Biochemist: The target is a bacterial plasmid stabilization protein: MAKIKWSPQSLEDIEAIANFITRDSSYYARMFTIKVFEAVDRLELFPESGRVVPELNRKEIREVIIGNYRIIYRIRDDLVEILTVYHTSRLLDVNEIKNLL

The starting antibody Fv, numbered sequentially along each chain, is: VH: QVQLVQSGAEVKKPGASVKVSCKAFGYTFTHSFIHWVRQAPGQGLEWVGWINPNPNATNYAQKFQGRVTMTRDTSISTAYMELSRLRSDDTAVYYCARELIYSPGDVIWGQGTMVTVSS VL: DIQMTQSPSSVSASVGDRVTIACRASESVYIFLNWYQQRPGKAPQLLIYAASNLASGVPSRFSGSGSGTDFTLTINSLQPEDFATYYCQQYRGRPWTFGGGTKLEIK

The two are predicted to dock like this:
């Protein structure tokens, strides 16, 4: 069973996304937040369940998709680090991800 | 420090209304839900309803529909709960509680407001 | 509504004892469960959030465990200030729903 570690960036991303969604609906902003935490919780038991991030092609850097958002994480031994939450329409900046490692 | 400060105790007669206030300090009021929860003497906790920061939307427990109104004034960081047509079984401590939109479960409680309904 | 069943309703225990309180949800709430401590005449205080995380300032003798439908609050080595009522609360769904409470009394 893996331990979950949230990076500061990932928590800031959740806040920014939720605040953006709140402009239209606070209820959907809350639903988004709940779904993100649910998806991450499953990684405790199934850390390799996300697909390898194709832009990086490193086996330890994976993602799960929630709606239009990518939850990007890294596996290190029994640790799952949530690196960032990222909109699917945005080009992934490989250098930004490397700076989070 | 994050803090919720509620208005003082109220004594009301059956059929009257009560309006309880909840003033927020130390956080961005517009990024949180305000929940109202009551506790009758010697009893457990009962959810009354909540109000959204934006848009203005409320959701009330079914037993309070038609009797409760929740409002907020963002200019003074204050939420309100008004309960009408009071009856003796509305006697309870009424709490406001803050939930952050982006961190559900991060709950801060006000000190509570005792509302006593007696003839 | 998601119904929360808490057991036992009361516990009589001594300083230094280990106490376990159970909470069961009528459907999965995943990890979205809080534990509160309430002293007489005071507001509930958050002890545990997201099933297992200690709230700020909470002593390490408190711990939470579980996910889905079955949750446990454990208090190791009871102290005099721990005699209070404890509530679980789910926040996955609307409305918020609470367990019926567990009153922890000195033996």
């Amino acid at each position: 069973m893996a331990k979950i570690k949230w990076s500061p960036q990932s928590l800031e991303d959740i806040e920014a996304i939720a605040n953006f969604i709140t402009r239209d609906s606070s209820y959907y902003a809350r639903m988004f937040t709940i779904k993100v935490f649910e998806a991450v919780d499953r990684l405790e038991l199934f850390p390799e369940s996300g697909r390898v991030v194709p832009e990086l092609n490193r086996k330890e850097i994976r993602e799960v998709i929630i709606g239009n958002y990518r939850i990007i994480y890294r596996i290190r031994d029994d640790l799952v680090e949530i690196l960032t939450v990222y909109h699917t329409s945005r080009l992934l900046d490989v250098n930004e991800i490397k700076n989070l490692l | 420090q994050v803090q919720l400060v509620q208005s003082g105790a109220e004594v009301k007669k059956p059929g009257a209304s009560v309006k309880v206030s909840c003033k927020a300090f130390g956080y961005t009021f517009t990024h949180s839900f305000i929940h109202w929860v009551r506790q009758a003497p010697g009893q457990g906790l009962e959810w009354v309803g909540w109000i959204n920061p934006n848009p203005n939307a409320t959701n009330y427990a079914q037993k309070f529909q038609g009797r409760v109104t929740m409002t907020r004034d963002t200019s003074i960081s204050t939420a309100y709960m008004e309960l009408s047509r009071l009856r003796s079984d509305d006697t309870a401590v009424y709490y406001c509680a803050r939930e952050l939109i982006y961190s559900p479960g991060d709950v801060i409680w006000g000190q509570g407001t005792m509302v006593t309904v007696s003839s | 509504d998601i119904q929360m069943t808490q057991s036992p309703s009361s516990v009589s225990a001594s300083v230094g004892d280990r106490v376990t309180i159970a909470c069961r949800a009528s459907e999965s709430v995943y990890i979205f469960l809080n534990w509160y401590q309430q002293r007489p005449g005071k507001a509930p205080q958050l002890l545990i959030y997201a099933a297992s995380n200690l709230a700020s300032g909470v002593p390490s003798r408190f711990s939470g465990s579980g996910s889905g439908t079955d949750f446990t609050l454990t208090i190791n080595s009871l102290q005099p200030e721990d005699f209070a009522t404890y509530y679980c609360q789910q926040y996955r769904g609307r409305p918020w729903t609470f367990g019926g409470g567990t009153k922890l009394e000195i033996k």

Where do they meet?

Structural biologist: On a mostly helical surface between target Ile14 and Arg42. Every structure and binding outcome here comes from computation, not measurement.

Biochemist: Step one takes heavy-chain Asn54, which hydrogen-bonds through its backbone to target Ser26, to Gln, and light-chain Tyr30, resting against target Glu38, to Lys. Is predicted binding stronger or weaker?

Structural biologist: Weaker, so the starting design remains the baseline. No reliable pose emerges to show which replacement is responsible.

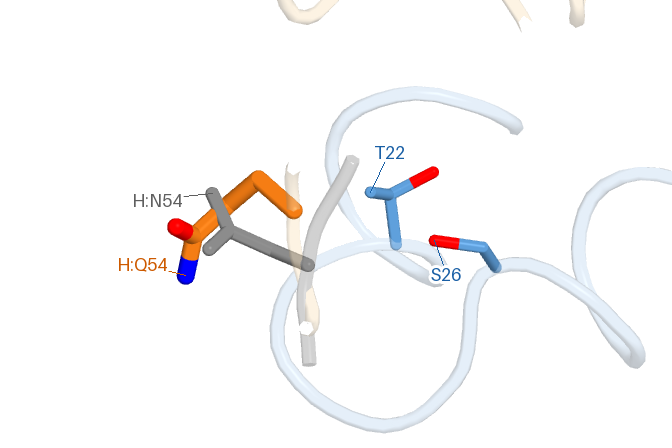
Heavy-chain Asn54 (gray) to Gln (orange), overlaid on the baseline pose beside target Thr22 and Ser26 (blue). Each close-up shows one of several predicted models, with close polar atoms joined by dashes; the text counts only contacts that most of the models share.

Biochemist: Next come heavy-chain Glu99 to Asp and light-chain Arg94 to Val. Glu99 forms a salt bridge with target Arg30, while Arg94 has no consistent partner. Is the interaction likely to be reinforced?

Structural biologist: No, it is predicted to be undermined. The pose is uncertain, but Asp, one carbon shorter, may reach the arginine poorly.

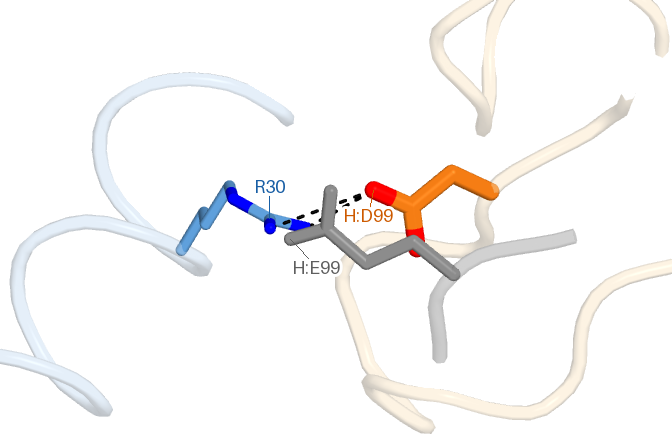
Heavy-chain Glu99 to Asp, with target Arg30.

Biochemist: Light-chain Phe32 lies against target Ile34, Phe37 and Glu38. Would Phe32 to Asp, with light-chain Arg94 to Thr, disrupt binding?

Structural biologist: Yes, modelled binding suffers, and no dependable pose results. Putting a carboxylate beside hydrophobic residues and a glutamate is plausibly costly.

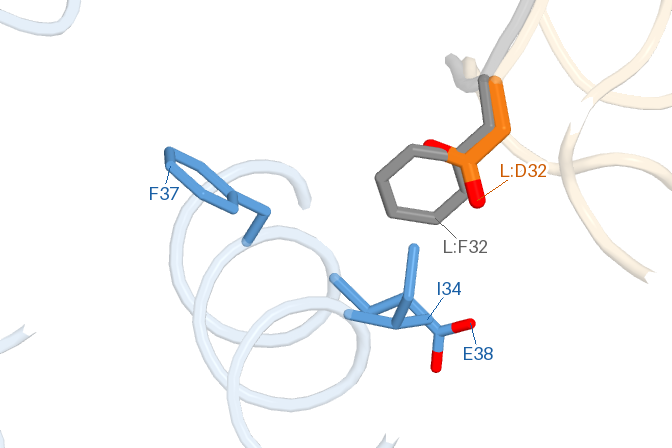
Light-chain Phe32 to Asp, overlaid near target Ile34, Phe37 and Glu38.

Biochemist: Heavy-chain Phe33 touches target Ser26 and Arg30, and heavy-chain Tyr102 touches target Glu15. Do Phe33 to Tyr and Tyr102 to Pro improve complementarity?

Structural biologist: No, predicted binding worsens. The new contacts are unclear, though proline removes an aromatic ring and could distort the loop.

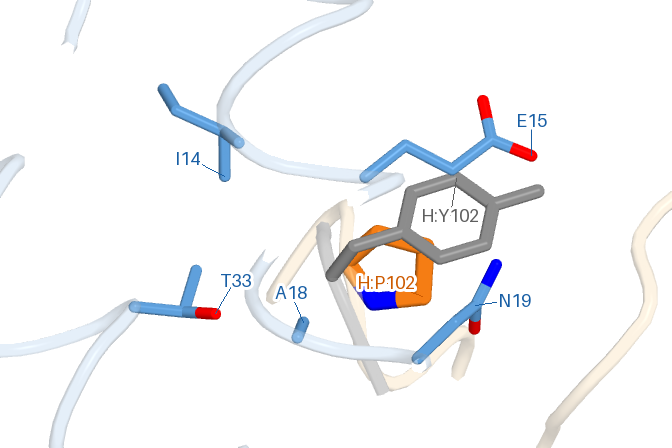
Heavy-chain Tyr102 to Pro, overlaid near target Ile14, Glu15 and Ala18.

Biochemist: Suppose heavy-chain Phe33 to Tyr comes with heavy-chain Pro104 to Gly instead. That proline sits on target Thr33 and Ile34. Does this improve or worsen binding?

Structural biologist: Worsens it in the prediction, with no settled pose. Glycine may loosen the loop, or the added hydroxyl, shared with the previous step, may fit badly.

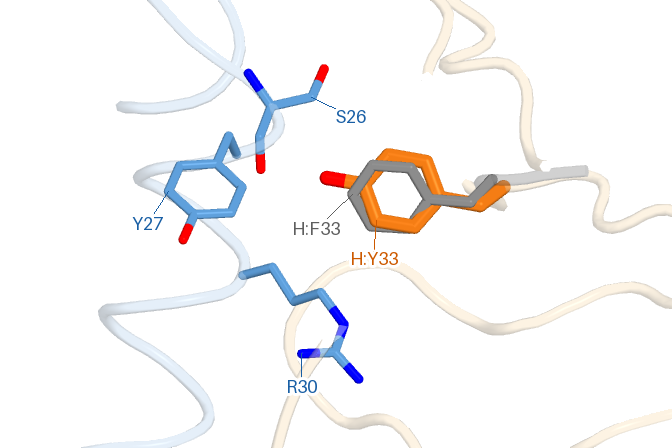
Heavy-chain Phe33 to Tyr, overlaid near target Ser26, Tyr27 and Arg30.

Biochemist: The backbone of light-chain Tyr91 hydrogen-bonds to target Arg30. With Tyr91 to Arg and light-chain Arg94 to Ser, is expected binding stronger or weaker?

Structural biologist: Weaker. The variant cannot be placed confidently, but a new positive charge near target Arg30 could be repelled.

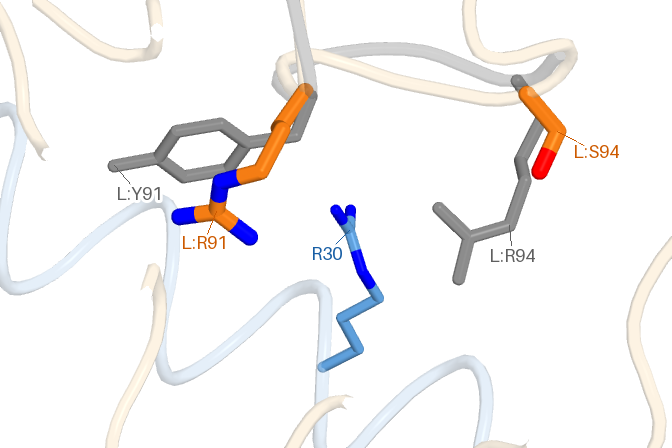
Light-chain Tyr91 to Arg and Arg94 to Ser, overlaid near target Arg30.

Biochemist: Heavy-chain Asn52 grazes target Ser26. Heavy-chain Ile101 touches target Ala29 and bonds through its backbone to target Thr33. Are Asn52 to Ala and Ile101 to Val likely to reinforce the interaction?

Structural biologist: Yes, by the prediction, and both enter the baseline. Those contacts persist, and heavy-chain Trp50 now meets target Tyr27. Smaller side chains may let the surfaces settle together, though neither replacement is tested alone.

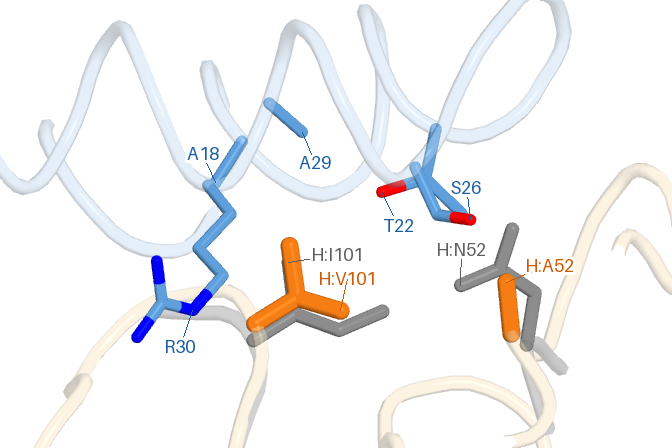
Heavy-chain Ile101 to Val and Asn52 to Ala, with target Thr22, Ser26 and Ala29.

Biochemist: Would returning heavy-chain Val101, beside target Ala29, to Ile, while taking light-chain Tyr30, against target Glu38, to Arg, disrupt binding?

Structural biologist: Yes, computed binding falls, so the baseline stands. The arginine forms a salt bridge with target Glu38 but approaches the like-charged target Arg42. Ile101 adds contact with target Thr22, and heavy-chain Tyr102 with target Ile14, yet heavy-chain Trp50 and Pro104 lose target Tyr27 and Arg30, respectively. Repulsion or shifted packing may outweigh the gains.

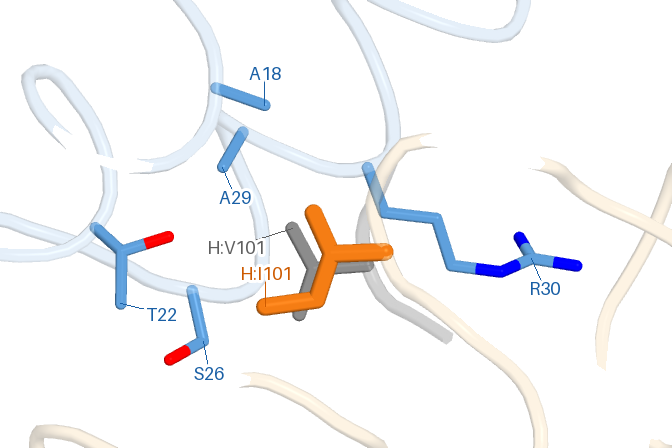
Heavy-chain Val101 to Ile, with target Thr22, Ala29 and Arg30.

Biochemist: Heavy-chain Pro53 rests on target Ser26, and heavy-chain Pro55 skims target Asp24 through Ser26. Do Pro53 to Leu and Pro55 to His improve complementarity?

Structural biologist: Yes, predicted binding improves, and both are carried forward. His55 hydrogen-bonds to the backbone of target Thr22 and Arg23 and lies along Arg23 through Ser25. That probably outweighs Leu53 losing steady contact and heavy-chain Asn54 losing its bonds to target Arg23 and Ser26.

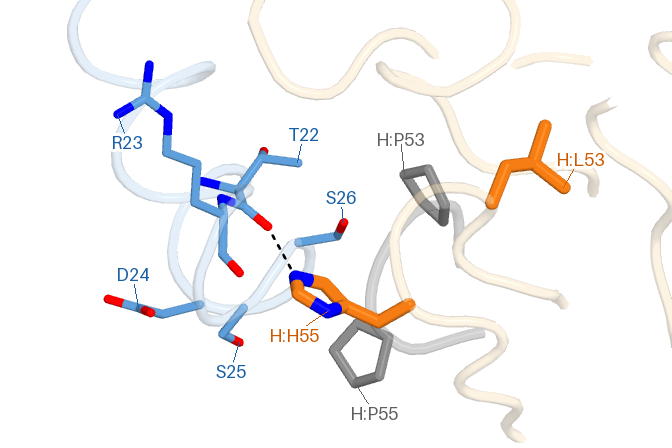
Heavy-chain Pro55 to His and Pro53 to Leu, with target Thr22 through Ser26.

Biochemist: Light-chain Ile31 now brushes target Asp41, and light-chain Phe32 still covers target Ile34, Phe37 and Glu38. Do Ile31 to Tyr and Phe32 to Ile improve or worsen binding?

Structural biologist: They greatly worsen predicted binding, leaving no trustworthy pose. Branched isoleucine may be a poor substitute for a flat ring, or tyrosine may crowd its neighbors.

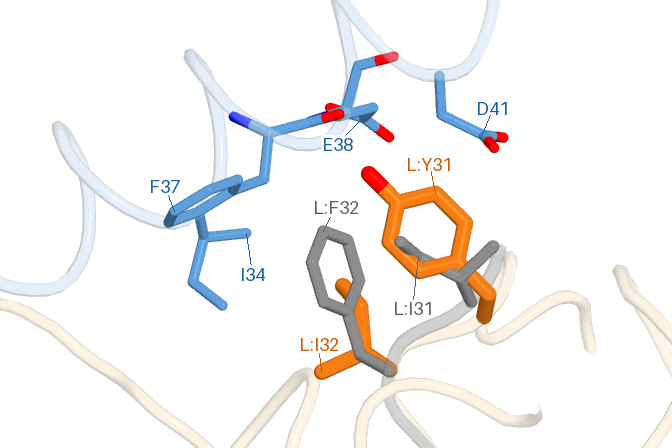
Light-chain Phe32 to Ile and Ile31 to Tyr, overlaid near target Ile34, Phe37, Glu38 and Asp41.

Biochemist: Take heavy-chain Thr30 to Ser and Tyr102 to His. The threonine just reaches target Thr22, and the tyrosine leans on target Glu15. Stronger or weaker?

Structural biologist: Much weaker, as modelled. Neither new residue holds a contact, and heavy-chain His55 loses target Ser25. The larger ring may matter, but these contacts hardly explain so large a drop.

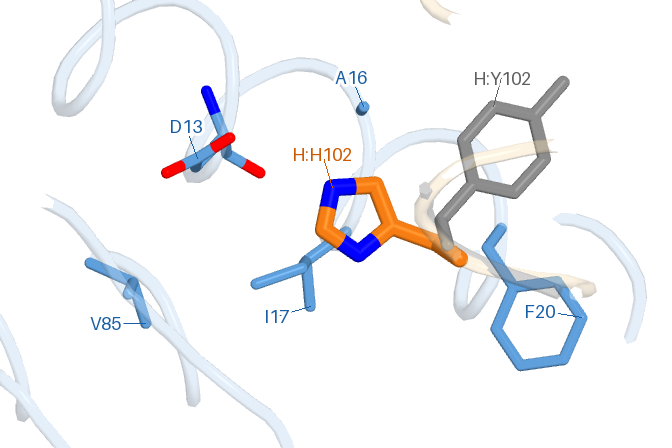
Heavy-chain Tyr102 to His, with the baseline binder overlaid on the new pose near target Asp13, Ala16, Ile17 and Phe20.

Biochemist: Light-chain Tyr91 bonds to target Arg30 and now touches target Ile34, while light-chain Arg94 meets target Tyr27. Are Tyr91 to Phe and Arg94 to Leu likely to reinforce the interaction?

Structural biologist: No, it is predicted to stay about the same, and neither is kept. Phe91 retains both contacts, suggesting the hydroxyl is dispensable because the hydrogen bond uses the backbone. Leu94 touches target Tyr27 and Arg30.

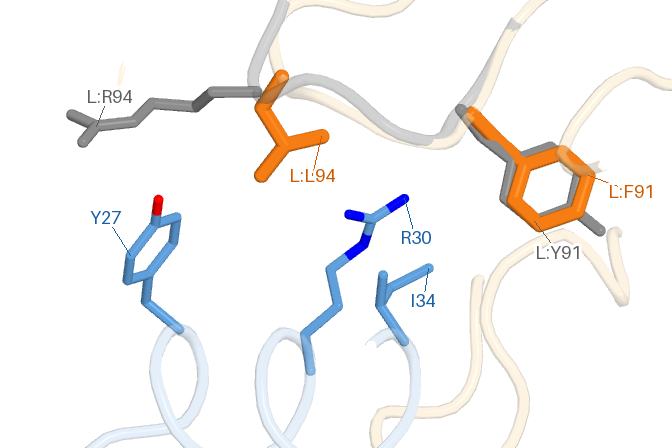
Light-chain Tyr91 to Phe and Arg94 to Leu, with target Tyr27, Arg30 and Ile34.

Biochemist: Heavy-chain His55 contacts target Thr22 through Ser25, and heavy-chain Glu99 pairs with target Arg30. Would His55 to Tyr and Glu99 to Asp disrupt binding?

Structural biologist: Yes, severely in the prediction, with no reliable pose. Tyrosine probably cannot reproduce histidine's hydrogen bonds, and Asp may again fall short.

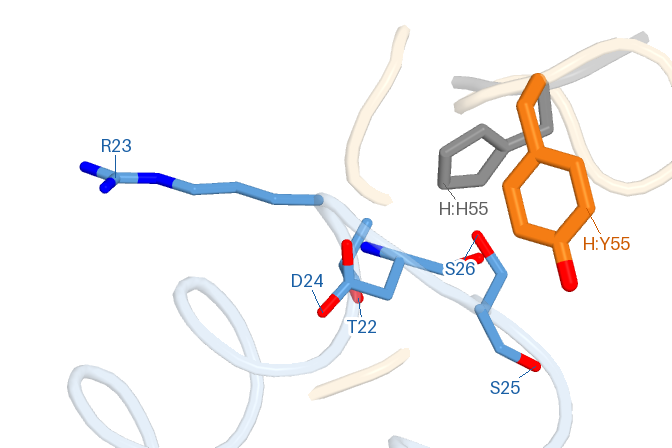
Heavy-chain His55 to Tyr, overlaid near target Thr22 through Ser26.

Biochemist: Light-chain Tyr30 and Arg94 lie against target Glu38 and Tyr27, respectively. Do Tyr30 to Arg and Arg94 to Gly improve complementarity?

Structural biologist: Yes, computed binding improves, and both join the baseline. The new arginine forms salt bridges with target Glu38 and Asp41 and bonds to the Glu38 backbone. Gly94 only grazes target Arg30, but the backbone of light-chain Gly93 gains a hydrogen bond to it. Unlike in its earlier pairing, the arginine engages both acids, which may help, as may glycine's flexibility.

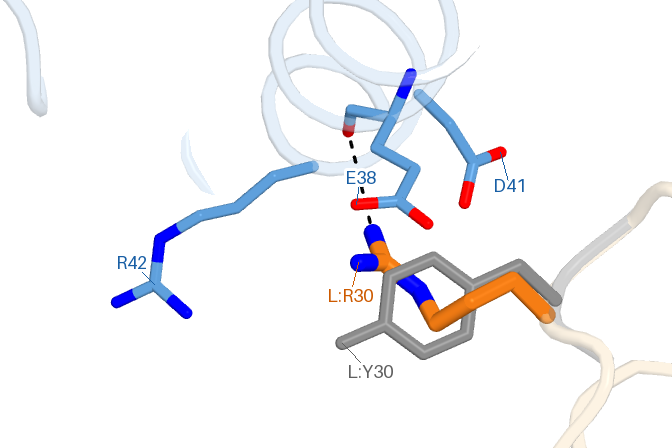
Light-chain Tyr30 to Arg, with target Glu38, Asp41 and Arg42.

Biochemist: Heavy-chain Tyr102 covers target Ile14 and Glu15, and light-chain Phe32 covers target Ile34, Phe37 and Glu38. Do Tyr102 to Lys and Phe32 to Thr improve or worsen binding?

Structural biologist: They worsen it sharply in the prediction. The pose is unresolved, but losing two aromatic rings plausibly strips packing from both helices.

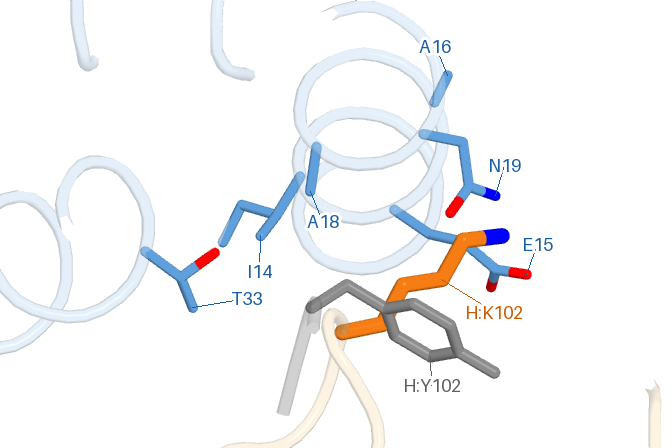
Heavy-chain Tyr102 to Lys, overlaid near target Ile14, Glu15 and Ala18.

Biochemist: Which design is best overall?

Structural biologist: The one carrying heavy-chain Ala52, Leu53, His55 and Val101 with light-chain Arg30 and Gly94. Its interface is confidently modelled, and it is predicted to bind far better than the start: VH: QVQLVQSGAEVKKPGASVKVSCKAFGYTFTHSFIHWVRQAPGQGLEWVGWIALNHNATNYAQKFQGRVTMTRDTSISTAYMELSRLRSDDTAVYYCARELVYSPGDVIWGQGTMVTVSS VL: DIQMTQSPSSVSASVGDRVTIACRASESVRIFLNWYQQRPGKAPQLLIYAASNLASGVPSRFSGSGSGTDFTLTINSLQPEDFATYYCQQYRGGPWTFGGGTKLEIK

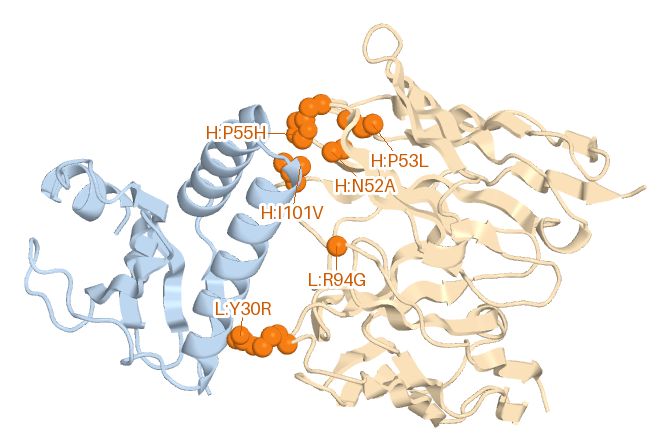
The final complex, with the target pale blue, the binder pale orange and the replaced side chains as orange spheres.

Biochemist: So what does this target want?

Structural biologist: The predictions favor surrounding target Arg30 with a long acidic side chain at heavy-chain 99, packing from heavy-chain Phe33, Trp50 and Pro104, and backbone hydrogen bonds from light-chain 91 and 93. They favor aromatic rings at light-chain 32, over target Ile34 and Phe37, and at heavy-chain 102, over target Ile14 and Glu15. Heavy-chain His55 suits the exposed backbone around target Thr22 through Ser26, and light-chain Arg30 and Arg92 suit the acidic patch around target Glu38.

Small residues appear to fit heavy-chain 52 and 101, while light-chain 94 looks tolerant. The predictions argue against removing those rings, shortening heavy-chain Glu99 or placing positive charge beside the target's arginines. Because replacements come in pairs, each single-position preference remains an inference.